A surface that mixes lysines and arginines with aromatic rings poses an awkward chemical problem, since a partner must cover its nonpolar parts without stranding its charges. The largely helical site considered here belonged to a putative bacteriophage protein from Morganellaceae, possibly just one domain of it, and the partner was a 78-residue minibinder. No design was made or assayed; all structures and outcomes were computed.

Target sequence: MSIAQDEFLLSAENILKNSTGEVCIRNSISRAYYNIYHSVTSVVKRVPEVDKNGNRLNLGVHARLIRYLEGDAYIDLSLDKKLLHKLAYSMKWTKSEREDADYHLARNIQKLKATQIIKEAERVNAWVAVLQNEQKGNKKTGS

Starting binder: QKKIRLKDFLEDLMYDYEDLRKKLAKKFEKKEGISEKDFLFFLRSFRLYIDDDDEEEYTEEEALEIIIKKIKKAIKKQ

This is the structural model for those sequences.
Amino acid sequence: MSIAQDEFLLSAENILKNSTGEVCIRNSISRAYYNIYHSVTSVVKRVPEVDKNGNRLNLGVHARLIRYLEGDAYIDLSLDKKLLHKLAYSMKWTKSEREDADYHLARNIQKLKATQIIKEAERVNAWVAVLQNEQKGNKKTGS
Amino acid sequence: QKKIRLKDFLEDLMYDYEDLRKKLAKKFEKKEGISEKDFLFFLRSFRLYIDDDDEEEYTEEEALEIIIKKIKKAIKKQ
């Protein structure tokens, strides 16, 4: 189940370990962010397209996922609210860093920032593992 | 008096103590001239330096003081 997540994270680590060029630092950040994104979607498989009033959310899927994690995902999924909020916070800042790495060529992006995001991906993976076990428990007792 | 490992307090500061974190970021911006984004970068950098196996515990006040000192020192090295 986490093989795809491990592939992104391992790629981020290998890229960073084997190179000091800024393009490689930026690619490492992008790979670590995609581990975070795919790890979260392994728990939150459907993301609302409308708000509670029925108004369409004019947001991309990553932003809608963050909004959902901050809001009603814990109710809908019967999952730990605090962990879902931590996922939202992690996604929010790492998404911003990935956008900088992908689109802002004039900025100087330090190797240490890639290391921070790789470590964040490890935390997210651990929190997701806890949530996945909770989901298995809910299906056995609540179904 | 409640005591906590430095890594645990730092993670509380990173993920749970939003009001304190924002207050600190504002003070560092005013006093040291760094942005909130740069403050968070230094905070996250310090988390990388803490040995996860270190069992030494501090009061929250002691832990906060250690963190503030380390970030100030890191800023001066820039």

Each step altered the incumbent, the best design up to that point, and was compared with it. Below, residues numbered 82 and above are the target's, and all others are the binder's.

The first step, R21H, replaced an arginine on the binder's second helix that only grazed Tyr89. The design ranked lower and was dropped. Histidine lay more fully against Tyr89, so the contacts did not explain the decline.

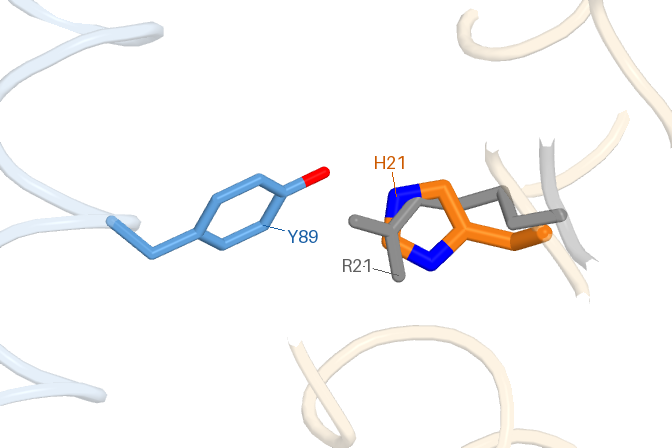
R21H beside target Tyr89, with the old side chain gray, the new one orange and target residues blue. Only one of the repeated predictions is pictured each time, with dashes for its possible hydrogen bonds; the discussion ignores those that don't recur across predictions.

R47M, on the third helix, changed an arginine that sat near Arg123. Predicted to bind more tightly, this design became the incumbent. Methionine hardly reached Arg123, so the benefit probably came from removing repulsion between positive charges. Elsewhere, Met14 met Tyr89 and Asp16 paired with Lys86.

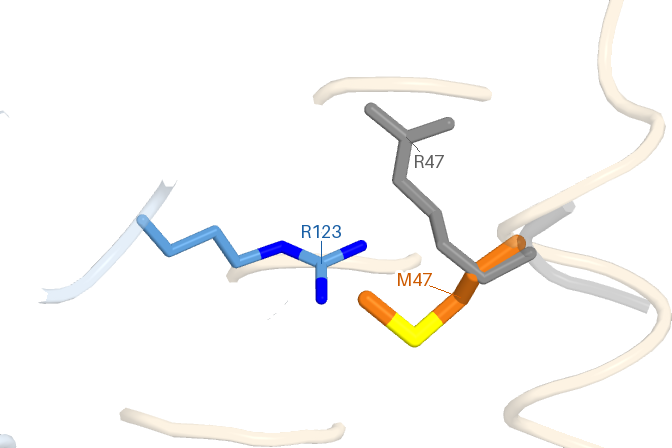
R47M near target Arg123.

L48V and Y49F came together. Leu48 had rested against Leu112, Thr115, Gln116 and Lys119, and Tyr49 against Leu112. The ranking was essentially unchanged, and the incumbent stayed. Valine kept its partners except Lys119, while phenylalanine still met Leu112, suggesting some tolerance for conservative nonpolar changes.

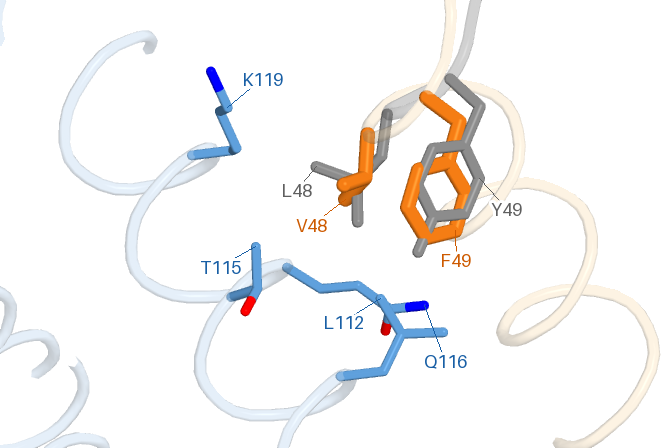
L48V and Y49F with target Leu112, Thr115, Gln116 and Lys119.

M14F exchanged the first-helix methionine lying against Tyr89. Predicted binding was far worse. Phenylalanine still touched Tyr89, but Tyr15 lost its packing with Glu120 and Arg123, and Asp16 its salt bridge. The rigid ring may have displaced its neighbors.

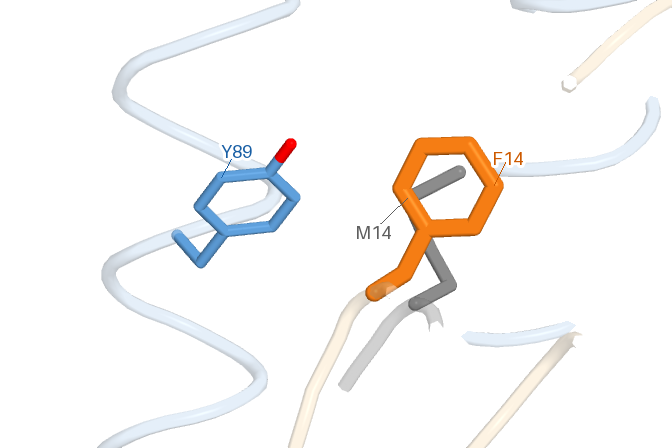
M14F beside target Tyr89.

Tyr15 lay among Lys86, Tyr89, Glu120, Arg123 and Trp127 and hydrogen-bonded to Glu120. With Y15F, the design was predicted to bind more weakly. The ring kept all its neighbors but lost that bond, which pointed to a useful role for the hydroxyl.

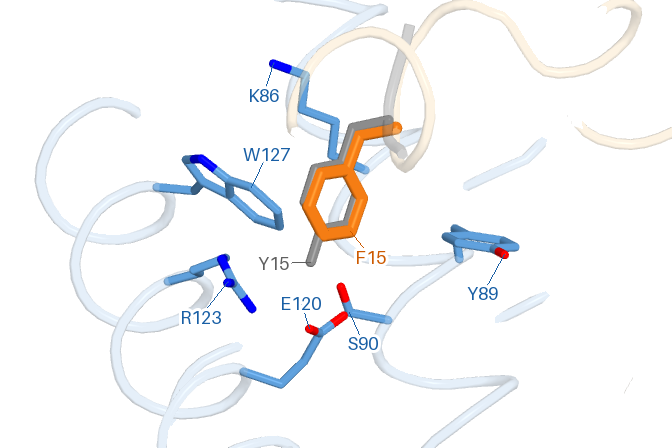
Y15F among target Lys86, Tyr89, Glu120, Arg123 and Trp127.

The next step combined R21K, at a residue now leaning on Tyr89, with R44N, at a third-helix residue touching Trp93 and Gln116. It ranked far lower. Lysine hydrogen-bonded to Tyr89 and asparagine retained the old partners, but the Asp16 bridge to Lys86 disappeared. Neither substitution could be blamed individually.

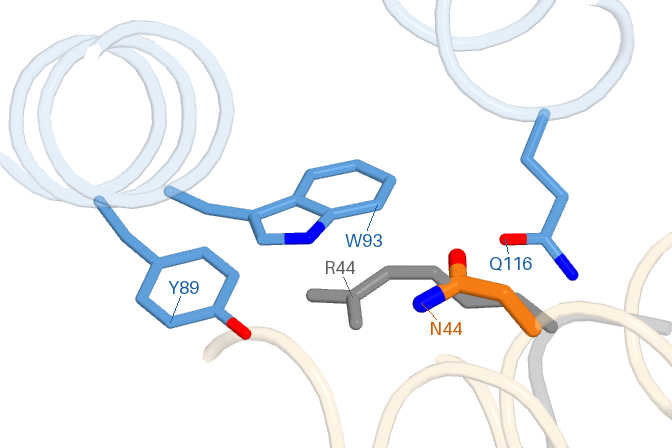
R44N with target Tyr89, Trp93 and Gln116.

D16L and L40I replaced the first-helix aspartate paired with Lys86 and a third-helix leucine that brushed Tyr89. The result was predicted to bind better and took over as incumbent. Leu16 nestled against Lys82 and Lys86, whose long hydrocarbon stems can suit a nonpolar partner, and Ile40 reached Trp93. Salt bridges also formed from Glu11 to Lys86, Lys37 to Glu97 and Arg44 to Glu120. Either substitution, or both, could have been responsible.

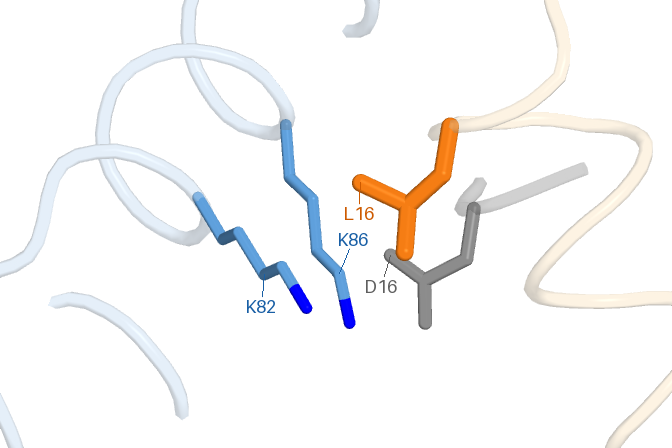
D16L against target Lys82 and Lys86.

K77N changed a fourth-helix residue with no lasting target contact. The design ranked about level and was not kept. Asparagine likewise stayed clear of the target, which presumably explained the indifference.

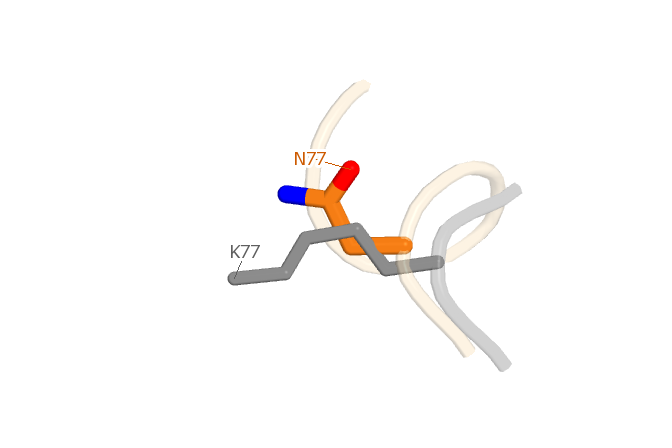
K77N, with no target residue near enough to draw.

L16Q and I40Q put amides in place of the side chains covering Lys82, Lys86 and Trp93. Binding was predicted to be weaker. Gln16 only skimmed the lysines, while Gln40 kept Trp93 and added a hydrogen bond to Tyr89. That bond apparently did not repay the lost nonpolar surface.

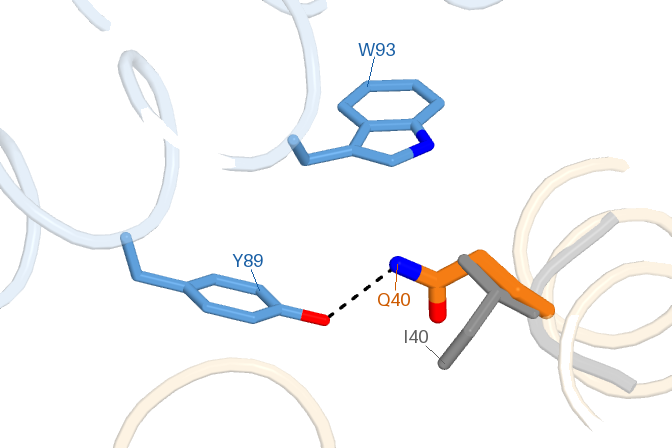
I40Q with target Tyr89 and Trp93.

Leu48 now rested on Thr115 and Lys119. L48K was predicted to bind much more weakly. The lysine made no persistent contact, plausibly because its charge was unwelcome beside Lys119, and the bridge from Lys37 to Glu97 also went.

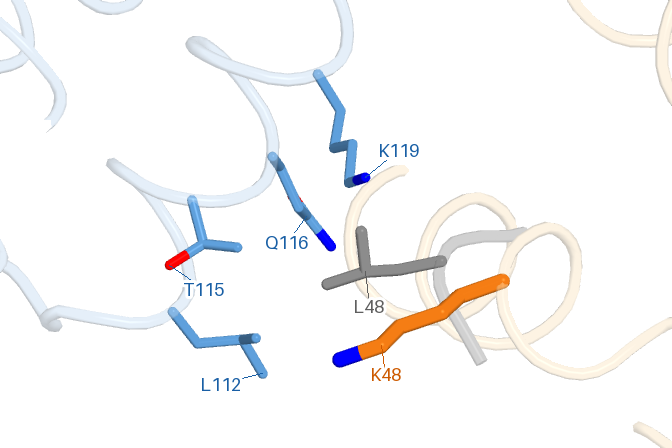
L48K near target Leu112, Thr115, Gln116 and Lys119.

L16M and L48F then changed the leucine against Lys82 and Lys86 and the one against Thr115 and Lys119. This pair ranked much lower. Methionine added His85 to its neighbors, whereas phenylalanine traded Thr115 for Gln116, and Tyr49 left Leu112. Excess bulk at 48 was a plausible cause, though neither substitution was tried alone.

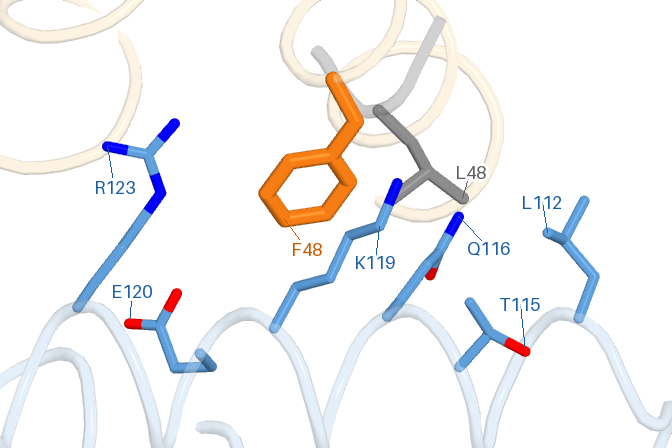
L48F with target Leu112, Thr115, Gln116 and Lys119.

E11Q and Y49L replaced the first-helix glutamate bridged to Lys86 and the tyrosine touching Leu112. The design was predicted to bind worse. Gln11 merely brushed Trp127, and Leu49 had no stable partner. Losing a negative charge opposite a basic patch may have mattered, but the two effects were not separated.

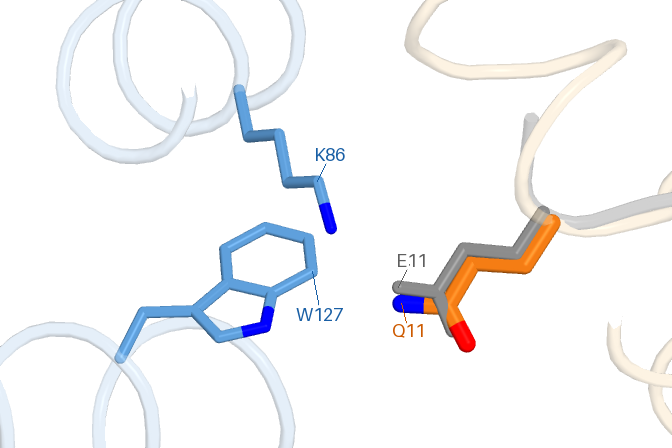
E11Q near target Lys86 and Trp127.

R21Y revisited the arginine lying against Tyr89, and the ranking fell. Tyrosine both touched Tyr89 and hydrogen-bonded to it, although Tyr15 lost its packing with Arg123. As with histidine, a seemingly good local contact left the outcome unexplained.

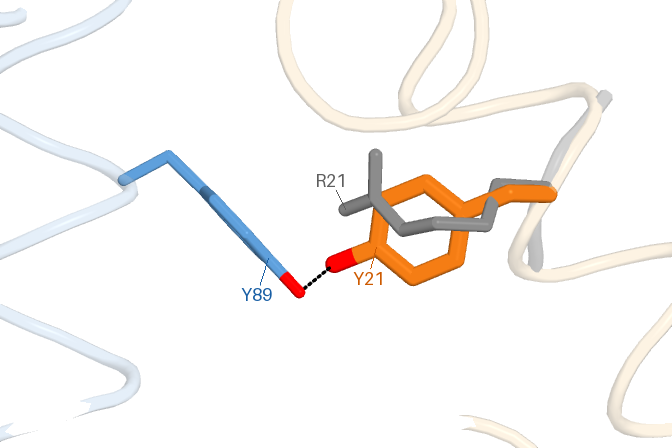
R21Y beside target Tyr89.

Y15Q substituted the ring set among Lys86, Tyr89, Glu120, Arg123 and Trp127. Predicted binding was far weaker. Glutamine hydrogen-bonded to Ser90, Glu120 and the Lys86 backbone, yet gave up Tyr89 and Arg123. Together with Y15F, this suggested that the site wanted both the broad ring and its polar tip.

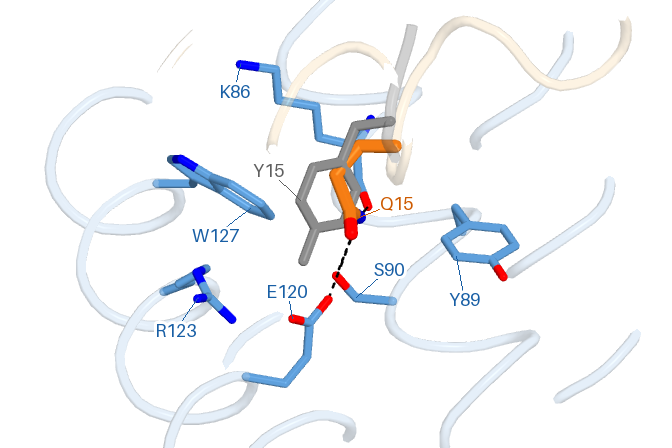
Y15Q among target Lys86, Tyr89, Ser90, Glu120, Arg123 and Trp127.

I40V shortened the side chain touching Trp93. There was no appreciable change in rank, and isoleucine was retained. Valine still reached the tryptophan, so the extra carbon seemed dispensable.

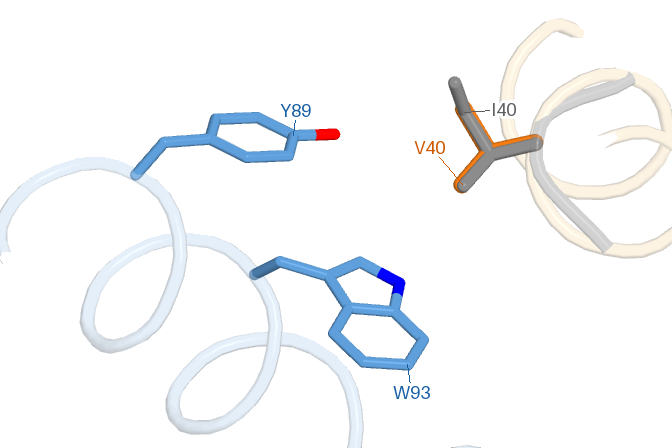
I40V with target Tyr89 and Trp93.

Phe41, on the third helix, contacted Gln110, Leu112, Lys113 and Gln116, with a backbone hydrogen bond to Gln116. F41M was predicted to bind far worse. Methionine kept only a glancing contact with Gln116, and Lys37 lost its bridges to Glu97 and Asp100. The flat ring had probably anchored this stretch of helix.

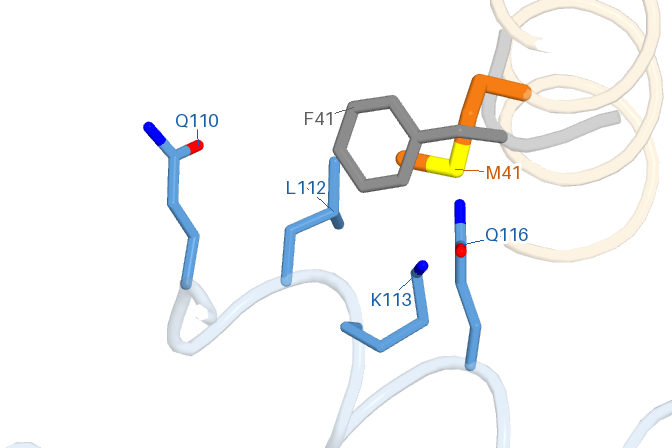
F41M with target Gln110, Leu112, Lys113 and Gln116.

L16D and R44Q replaced the leucine covering Lys82 and Lys86 and an arginine that touched Trp93 and Gln116, paired with Glu120 and sat near the similarly charged Arg123. The combination ranked lower. Asp16 formed a salt bridge with Lys82 but left Lys86, while Gln44 kept Trp93 and Gln116 and hydrogen-bonded to Arg123. The new bonds apparently did not offset the contacts surrendered at Lys86 and Glu120.

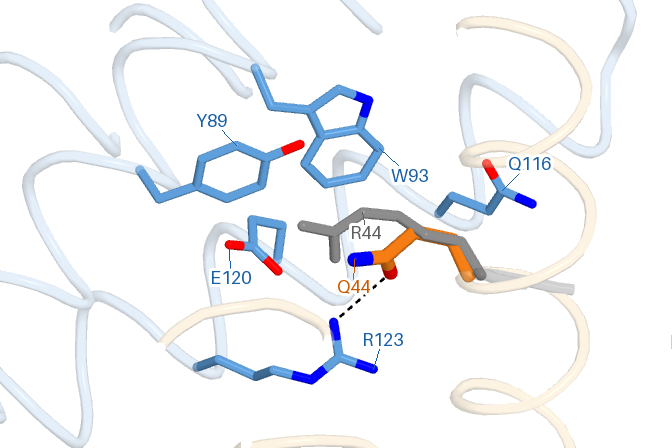
R44Q with target Trp93, Gln116, Glu120 and Arg123.

R44T changed that same arginine alone, with its contacts to Trp93, Gln116 and Glu120. Weaker binding was predicted. Threonine still touched Trp93 and hydrogen-bonded to Gln116 but, like asparagine and glutamine, did not engage Glu120. Reach therefore seemed to matter here.

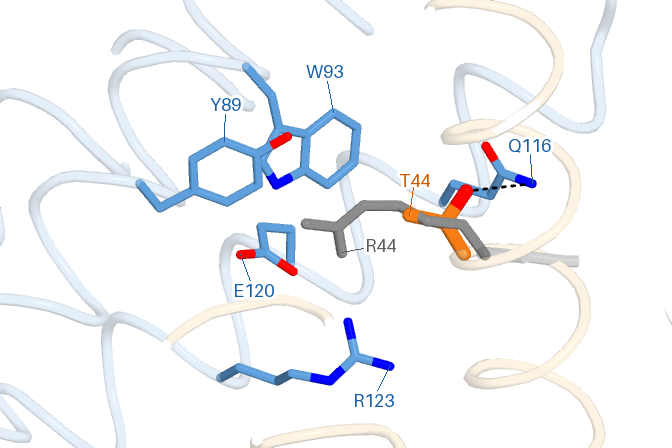
R44T with target Trp93, Gln116, Glu120 and Arg123.

R44Y and Y49E replaced the arginine spanning Trp93, Gln116 and Glu120 and the tyrosine resting on Leu112. This design ranked higher and became the incumbent. Tyr44 lay against Trp93, Gln116 and Glu120 and hydrogen-bonded to both the side chain and backbone of Glu120, while Glu11 gained a bridge to Arg123. Tyrosine plausibly offered arginine's reach without a positive charge beside Arg123. Glu49 had no consistent partner but could have helped through long-range attraction to the basic surface, so the credit remained shared.

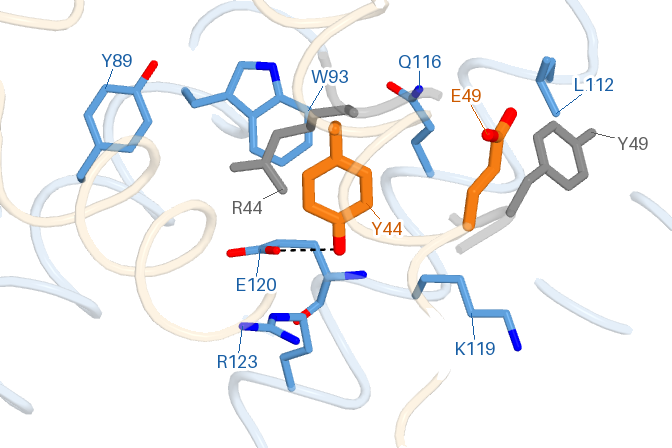
R44Y and Y49E with target Trp93, Leu112, Gln116, Glu120 and Arg123.

That design was the best of the run. Carrying D16L, L40I, R44Y, R47M and Y49E, it ranked far above the start, and its interface was predicted with confidence.

Final binder: QKKIRLKDFLEDLMYLYEDLRKKLAKKFEKKEGISEKDFIFFLYSFMLEIDDDDEEEYTEEEALEIIIKKIKKAIKKQ

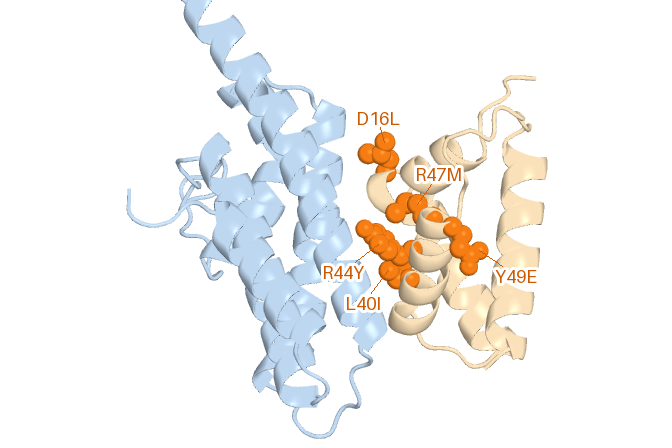
The final complex, with the target pale blue, the binder pale orange and side chains that differ from the start as orange spheres.

The predictions favored an interface carried by aromatic side chains: tyrosine at 15, covering Tyr89 and Trp127 while bonding to Glu120, and phenylalanine at 41 against Leu112, Lys113 and Gln116. Position 44 appeared to need something long enough to span Trp93 and Glu120, with tyrosine in the best design. Around these, the models preferred methionine at 14, isoleucine or valine at 40 and a modest aliphatic residue at 48. Leucine at 16 and glutamate at 11 suited the basic patch around Lys86, though both were tested only in paired substitutions. Arginine remained the choice at 21 for unclear reasons, and Lys37 kept its pairing with Asp100.

The predictions disfavored positive charge at 47 or 48, near Arg123 and Lys119, as well as phenylalanine at 14 and possibly 48, short polar residues at 44, and the loss of either ring at 15 or 41. Extra hydrogen bonds did not make up for lost aromatic or aliphatic contact in these models.